# Side-chain substitutions in a minibinder against a GDSL-like protein

A leucine in a loop of the target, a GDSL-like protein from unclassified Pelagibacteraceae, sits against two helices of a 91-residue minibinder. All structures and binding effects described here come from computation, and none has been confirmed by experiment.

Target sequence: MKRVLIFGDSNSWGYTDQDNGHRYEKRWPVLLNQELIQKGINIEILEDCLPGRTTNIDDLQDGTHLNGAKVLKSSLLSHSPIDFVLILLGTNDLKIRFQRSAENIADGIKELIQIVFETNSGTGSWHDQNKSKLIIICPPALGEKSNDPTWLNFDEWVGGLDKSKQLYYSFEKVCSHMGVDLIDASQFCQSSNIDPIHWSKPMHQKFSQNLAKILEQKIKL

Starting binder: GLDLARLADAGLSEEELDPEFAALLAAYTMEETIDVYLSQVRSQAHLEVINAYLNYAAKNVPPEEKDEVARLRARFIEFKHAFNRKNQVYF

The predicted pose of the binder on its target:
Amino acid sequence: MKRVLIFGDSNSWGYTDQDNGHRYEKRWPVLLNQELIQKGINIEILEDCLPGRTTNIDDLQDGTHLNGAKVLKSSLLSHSPIDFVLILLGTNDLKIRFQRSAENIADGIKELIQIVFETNSGTGSWHDQNKSKLIIICPPALGEKSNDPTWLNFDEWVGGLDKSKQLYYSFEKVCSHMGVDLIDASQFCQSSNIDPIHWSKPMHQKFSQNLAKILEQKIKL
Amino acid sequence: GLDLARLADAGLSEEELDPEFAALLAAYTMEETIDVYLSQVRSQAHLEVINAYLNYAAKNVPPEEKDEVARLRARFIEFKHAFNRKNQVYF
């Protein structure tokens, strides 16, 4: 059985553009599991996704528990053995209060990569020193409404749209230099026109279908 | 202040207002309406009502009232952050 840990934020948790914070039961990690099983892959998807999670920066306003780098090692070990870790983070780092460039956010991804490389969460016994394989997923850009002054949360996200369009370039530099697989979610995913931070329900299905094809190929290797 | 008749003239229909908010507008000033309604906020939908009204007011009040609208927006943003933190609304 292949074990895959998803380490993500609200869009992986299933906060959609419609349900006012009710968790979407057909969120993309659930659909991904179903689709891989249908492809004949014996797989277990493990979810560790938290609305508000950043890559590696403390949120002094909303809580330091949201810092992904502070909790990743514990998640890796408690869920071990893990064949693949999928990290989909970066969107919350765009909030204006963090004052982060796209390069700063990619440095946060670099720290998460280092944690996975240093943690014995891979296949085998507790005493083996195997590492999990790692795939970074770069989130899609924010929706255009994120730059509309009339949007409820404009004050929190202003400037984030332009930075979000630069994320992939910065992620690609980090992942290429560290030898880590990178998936560009924007190739088959986009943020909602209604809630420009979050994904629509149809987008959960579209994203899971495309990711399942990619992950199937990586599992066969 | 803005009342229901002025809102309708500017194209903000009664269907776009929460009935509780509209009732307060009929009875109170802009500031009083905001104060009372903020005490009754229970959800993101309530925050959206206030946001829509303040957006409308920013476009439509006379110049001498624009500073009041700006002060009310600043107070709303502060309340929104406190409300979201208390209710663990972060995404």

This leucine, L152, meets binder helices 4 and 5, which also reach target T150, N153 and D155. The binder's C-terminal loop occupies another patch, including target Y15, D62, H65, L66 and H198. Each candidate is built on the running best and compared with it; all substitutions are in the binder.

## 1. N55Q and F91L

N55, in helix 4, hydrogen-bonds to the target's T150 backbone. Terminal F91 contacts target Y15 and H198, and its backbone bonds to S10. The candidate is predicted to bind much worse.

Q55 still touches T150 but loses the bond, perhaps because it is too long. L91 trades the old contacts for target N153 and a backbone bond to K95, while binder I77 leaves target D155.

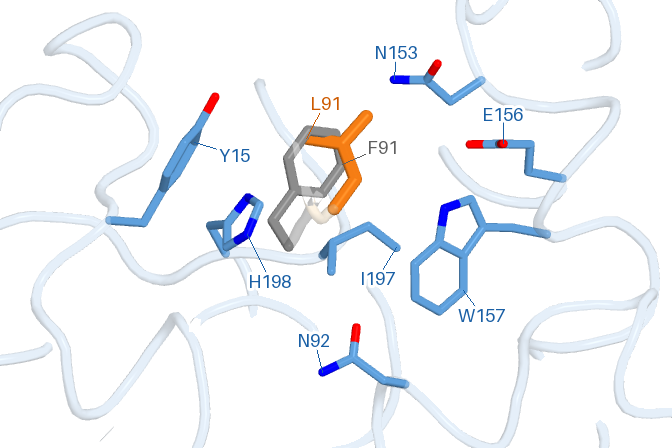
F91L near target Y15, N153 and H198, with the old side chain gray, the new one orange and target residues blue. Each close-up shows one of several predicted models, with close polar atoms joined by dashes; the discussion ignores those that don't recur across predictions.

## 2. L47W and Y90H

L47, in helix 4, lies against target L152, and Y90, in the terminal loop, against target D62, H65 and L66. Together the substitutions are predicted to be strongly deleterious.

W47 keeps L152, but binder K80 stops resting against it, possibly crowded by the indole. The smaller H90 reaches only target P51.

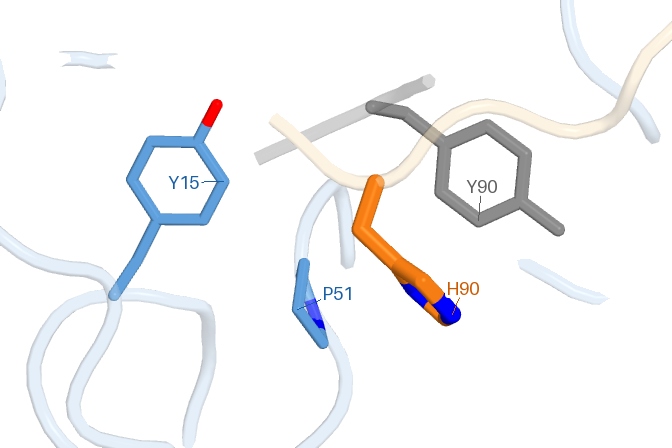
Y90H with target Y15 and P51, the old binder overlaid on the new pose.

## 3. E48L and Y90K

E48, in helix 4, touches target L152, while Y90 covers target D62, H65 and L66. This pair is predicted to impair binding.

L48 retains its contact. K90 keeps D62 and L66 but loses H65 and forms no salt bridge, suggesting that a flexible cation replaces the ring poorly.

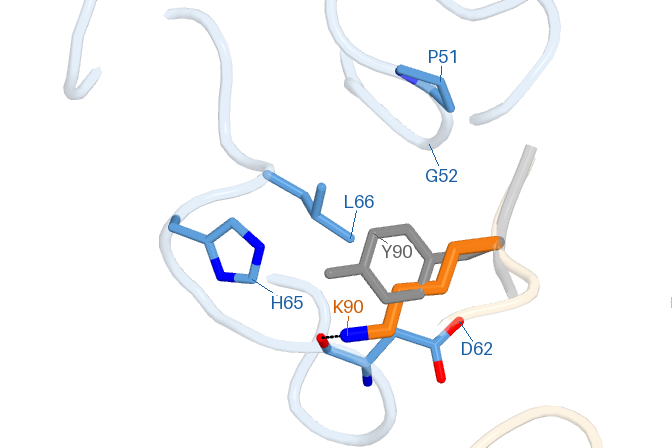
Y90K beside target D62, H65 and L66.

## 4. N51Q and Y90L

N51, in helix 4, bonds to the target's T150 backbone and touches L152; Y90 rests on the target's D62 patch. Predicted binding is far worse.

The binder cannot be placed reliably, so new contacts are unknown. Lengthening the amide or removing the ring could each be responsible.

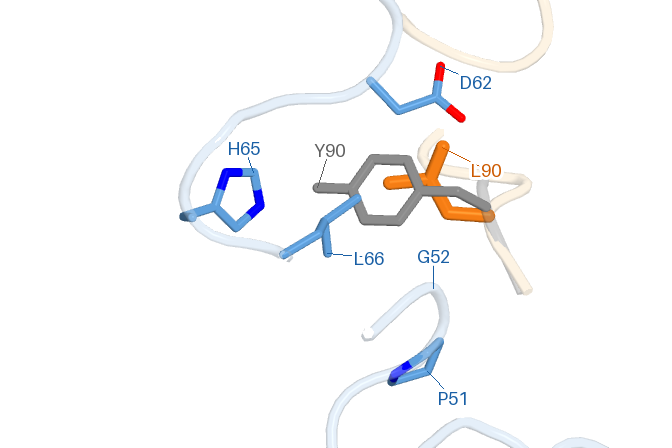
Y90L with target D62, H65 and L66.

## 5. F76Y and Y90W

F76, in helix 5, contacts target L152, and Y90 contacts target D62, H65 and L66. The candidate is predicted to impair binding severely.

W90 preserves those contacts and adds a hydrogen bond to the target's P51 backbone. However, Y76 only grazes L152, and binder L47 and E48 lose it. The added hydroxyl may disturb this cluster.

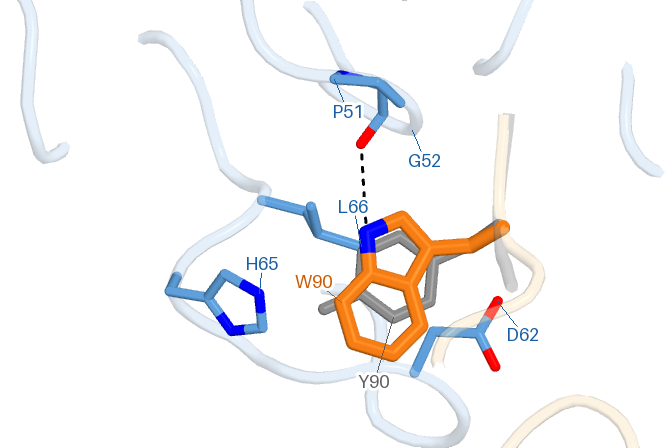
Y90W among target P51, D62, H65 and L66.

## 6. T33V and F91I

T33, in helix 3, has no persistent contact with the target; F91 touches target Y15 and H198 and bonds to S10. The pair is predicted to be beneficial and becomes the running best.

V33 stays off the interface, and I91 keeps only H198 in this model. The contacts do not explain the gain, and neither substitution is isolated.

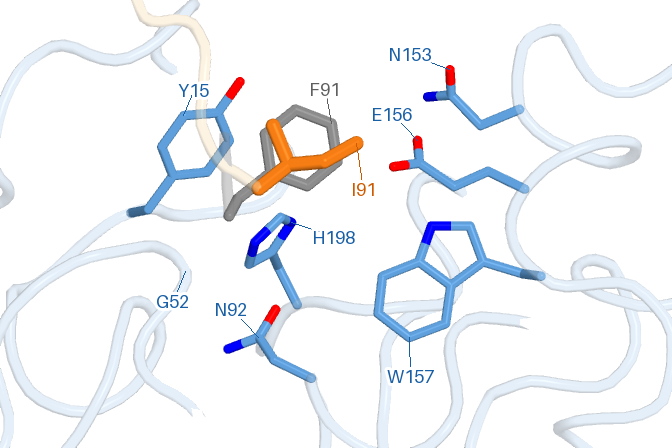
F91I near target Y15, W157 and H198.

## 7. K80H and V89H

K80, in helix 5, rests against target L152, hydrogen-bonds to its backbone and to N153, and forms a salt bridge with D155. Loop residue V89 has no regular partner. The candidate is predicted to bind worse.

H89 gains a hydrogen bond to target Y15, but H80 merely touches L152. Shorter and mostly uncharged, histidine probably cannot sustain lysine's polar network.

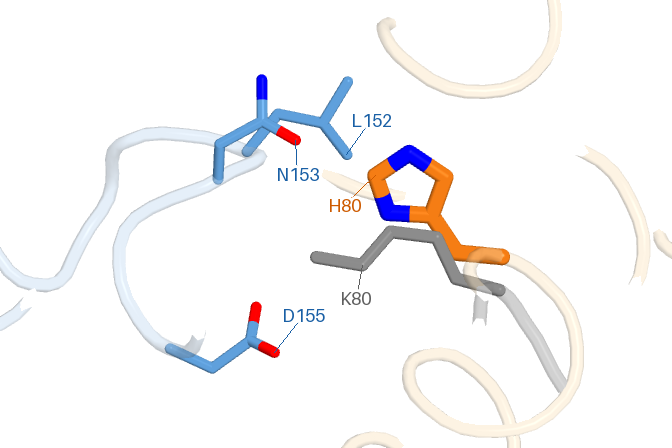
K80H with target L152, N153 and D155.

## 8. F76M and K80M

F76 and K80 both border target L152, with K80 also bonding to its backbone, N153 and D155. A large deleterious effect is predicted.

Both methionines touch L152, but the polar bonds of K80 disappear and binder I77 loses D155. Methionine mimics lysine's hydrocarbon stem without its ammonium group, which again points to the charged tip.

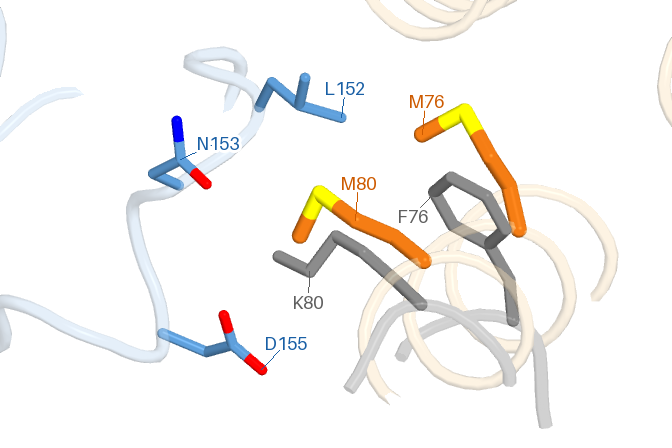
K80M and F76M beside target L152, N153 and D155.

## 9. L47V and E48D

L47 and E48 sit side by side against target L152. Shortening both is predicted to make binding much worse.

No dependable arrangement of the complex emerges. Reduced reach is a plausible cause, as is the lower helix propensity of valine and aspartate.

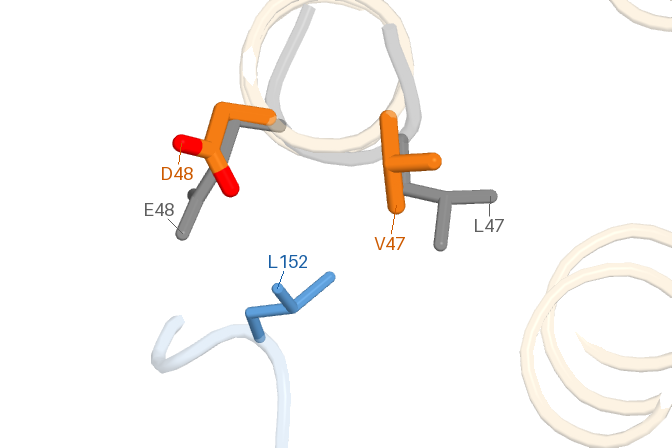
L47V and E48D next to target L152.

## 10. F76Y and Y90K

F76 touches target L152. In the running best, Y90 contacts target P51, D62 and L66 and hydrogen-bonds to H65. The combination is predicted to be highly deleterious.

K90 keeps only D62, although binder I91 gains a backbone bond to target K95. Y76 hardly reaches L152, and binder L47, E48 and K80 stop resting on it. The resemblance to candidate 5 implicates the hydroxyl at position 76.

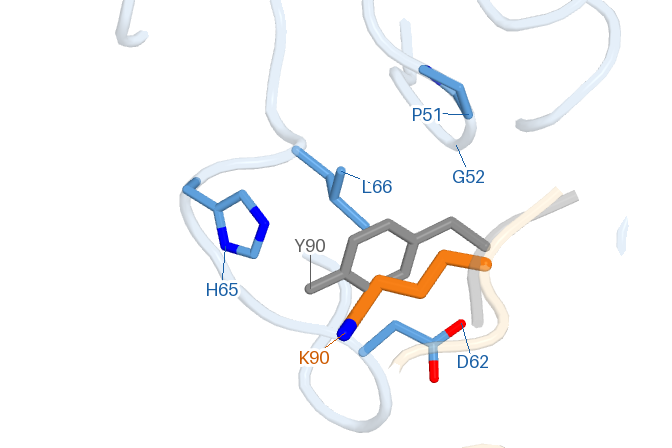
Y90K with target P51, D62, H65 and L66.

## 11. L17F and H81R

L17, in helix 2, lies off the interface, and H81, in helix 5, hydrogen-bonds to target D155. The substitutions are predicted to be roughly neutral and are not carried forward.

F17 finds no lasting partner, while R81 forms a salt bridge with D155. With binder K80 already pairing with that carboxylate, further positive charge may add little.

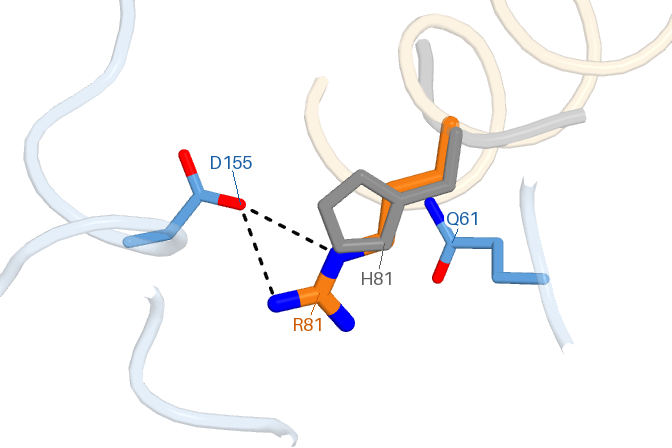
H81R near target Q61 and D155.

## 12. E48H and P62G

E48 contacts target L152, whereas binder loop residue P62 has no stable interface role. This candidate is predicted to improve binding and becomes the running best, retaining T33V and F91I.

H48 touches L152 and G62 remains off the interface. Target N20 now hydrogen-bonds to binder S43 and the backbones of Q44 and A45, at the start of helix 4. These bonds may explain the gain, although which substitution enables them is unresolved.

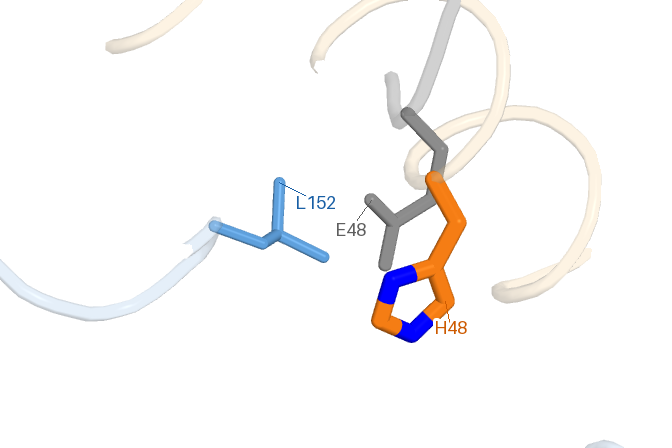
E48H beside target L152.

## 13. L47I and N51S

L47 and N51 both touch target L152, and N51 bonds to the T150 backbone. The candidate is predicted to bind far worse.

I47 holds its contact, but S51 only brushes T150 and L152, and the bonds to target N20 vanish. Serine is probably too short to hold helix 4 in place, though isoleucine's branching may contribute.

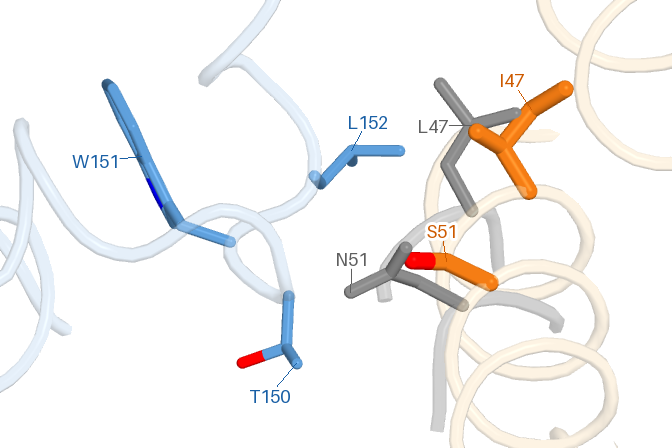
N51S and L47I with target T150, W151 and L152.

## 14. Q44M and Y90T

Q44 bonds through its backbone to target N20, and Y90 now rests on target D62 and L66. The pair is predicted to be deleterious.

M44 only skims target Y15, N20 and L152, and binder S43 also loses its N20 bond. T90 touches target G52 instead, presumably lacking tyrosine's reach. Binder I91 gains target N153 but loses its bond to K95.

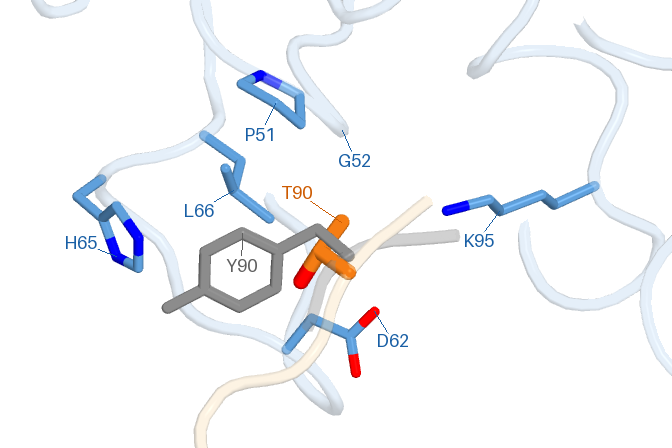
Y90T near target G52, D62, L66 and K95.

## 15. Y90G and I91E

Y90 contacts target D62 and L66; I91 contacts target Y15 and H198 and bonds through its backbone to K95. Replacing both is predicted to impair binding greatly.

Neither new residue stays on the target. The binder shifts and loses its hydrogen bonds to target N20, though Q44 still touches it. Removing a ring and charging a nonpolar position likely releases the tail.

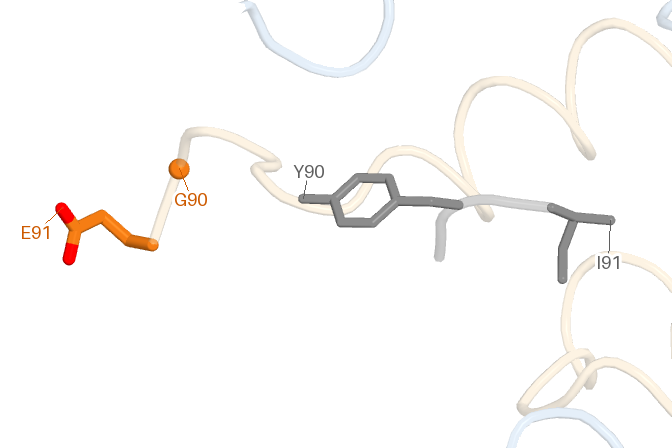
I91E and Y90G, with the old binder overlaid on the new pose and no target residue close enough to draw.

## 16. S43Y and N51Y

S43, just before helix 4, bonds to target N20, while N51 bonds to the target's T150 backbone and touches L152. The prediction is much worse binding.

The binder's placement becomes too uncertain to read contacts. Bulky rings may not fit where small polar side chains make close hydrogen bonds.

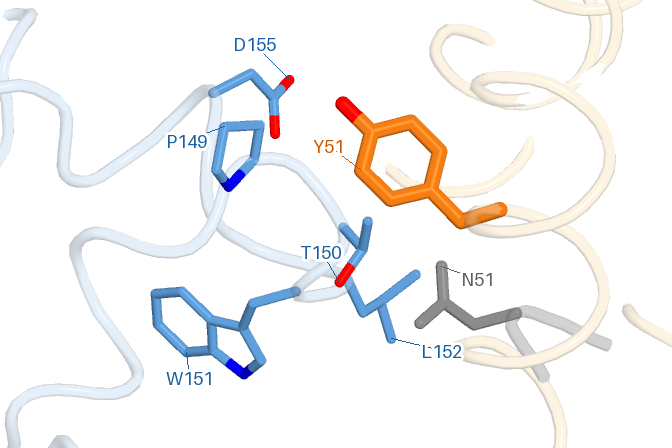
N51Y with target T150, W151 and L152.

## 17. A45E and N55D

A45 bonds through its backbone to target N20, and N55 bonds to the target's T150 backbone. These substitutions are predicted to be strongly deleterious.

E45 and D55 touch the same partners without hydrogen bonds. Binder S43 also loses N20, and I91 loses target H198. Aspartate cannot donate to a backbone carbonyl, so, alongside N55Q, the result suggests that both donor and length matter.

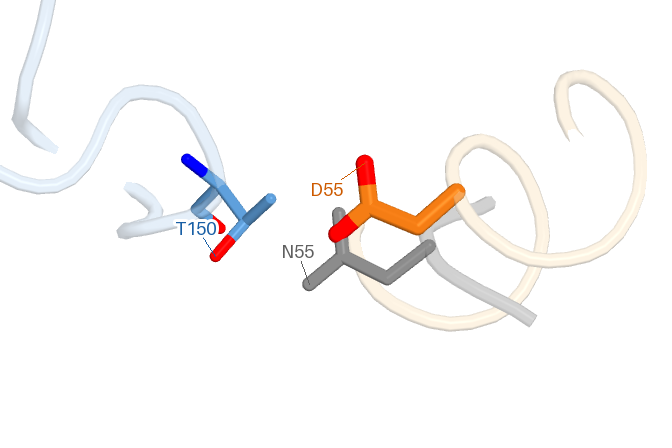
N55D beside target T150.

## What the target favors

The best design is candidate 12, carrying T33V, E48H, P62G and F91I. It is predicted to bind much better than the start, with a confidently modelled interface.

Final binder: GLDLARLADAGLSEEELDPEFAALLAAYTMEEVIDVYLSQVRSQAHLHVINAYLNYAAKNVGPEEKDEVARLRARFIEFKHAFNRKNQVYI

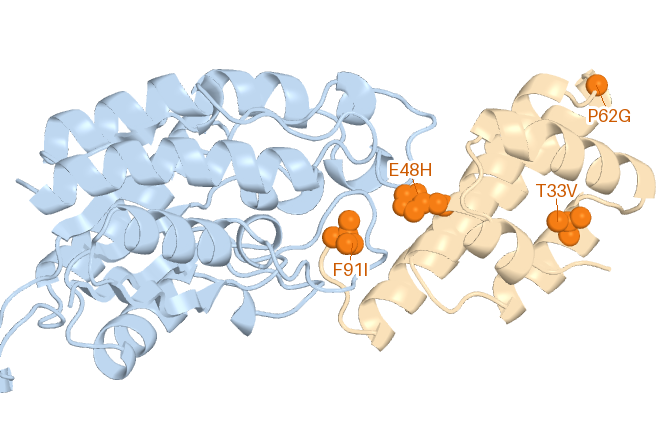
The final complex, with the target pale blue, the binder pale orange and side chains that differ from the start as orange spheres.

Because substitutions come in pairs, preferences at individual positions are inferences. The predictions favor enclosing target L152 with binder L47, H48 and F76. Binder N51 and N55 supply amides of suitable length for the target's T150 backbone, and K80 offers a long cation to the L152 backbone, N153 and D155. Beside it, I77 touches D155, and position 81 appears to accept histidine or arginine.

At the edges, the predictions favor binder S43, Q44 and A45 bonding to target N20, tyrosine at 90 against target D62 and L66, and isoleucine at 91 against target Y15 and H198. They argue against a hydroxyl at 76, losing the charge at 80, reshaping L47 or either asparagine, replacing Y90, and acidic residues at 45, 55 or 91.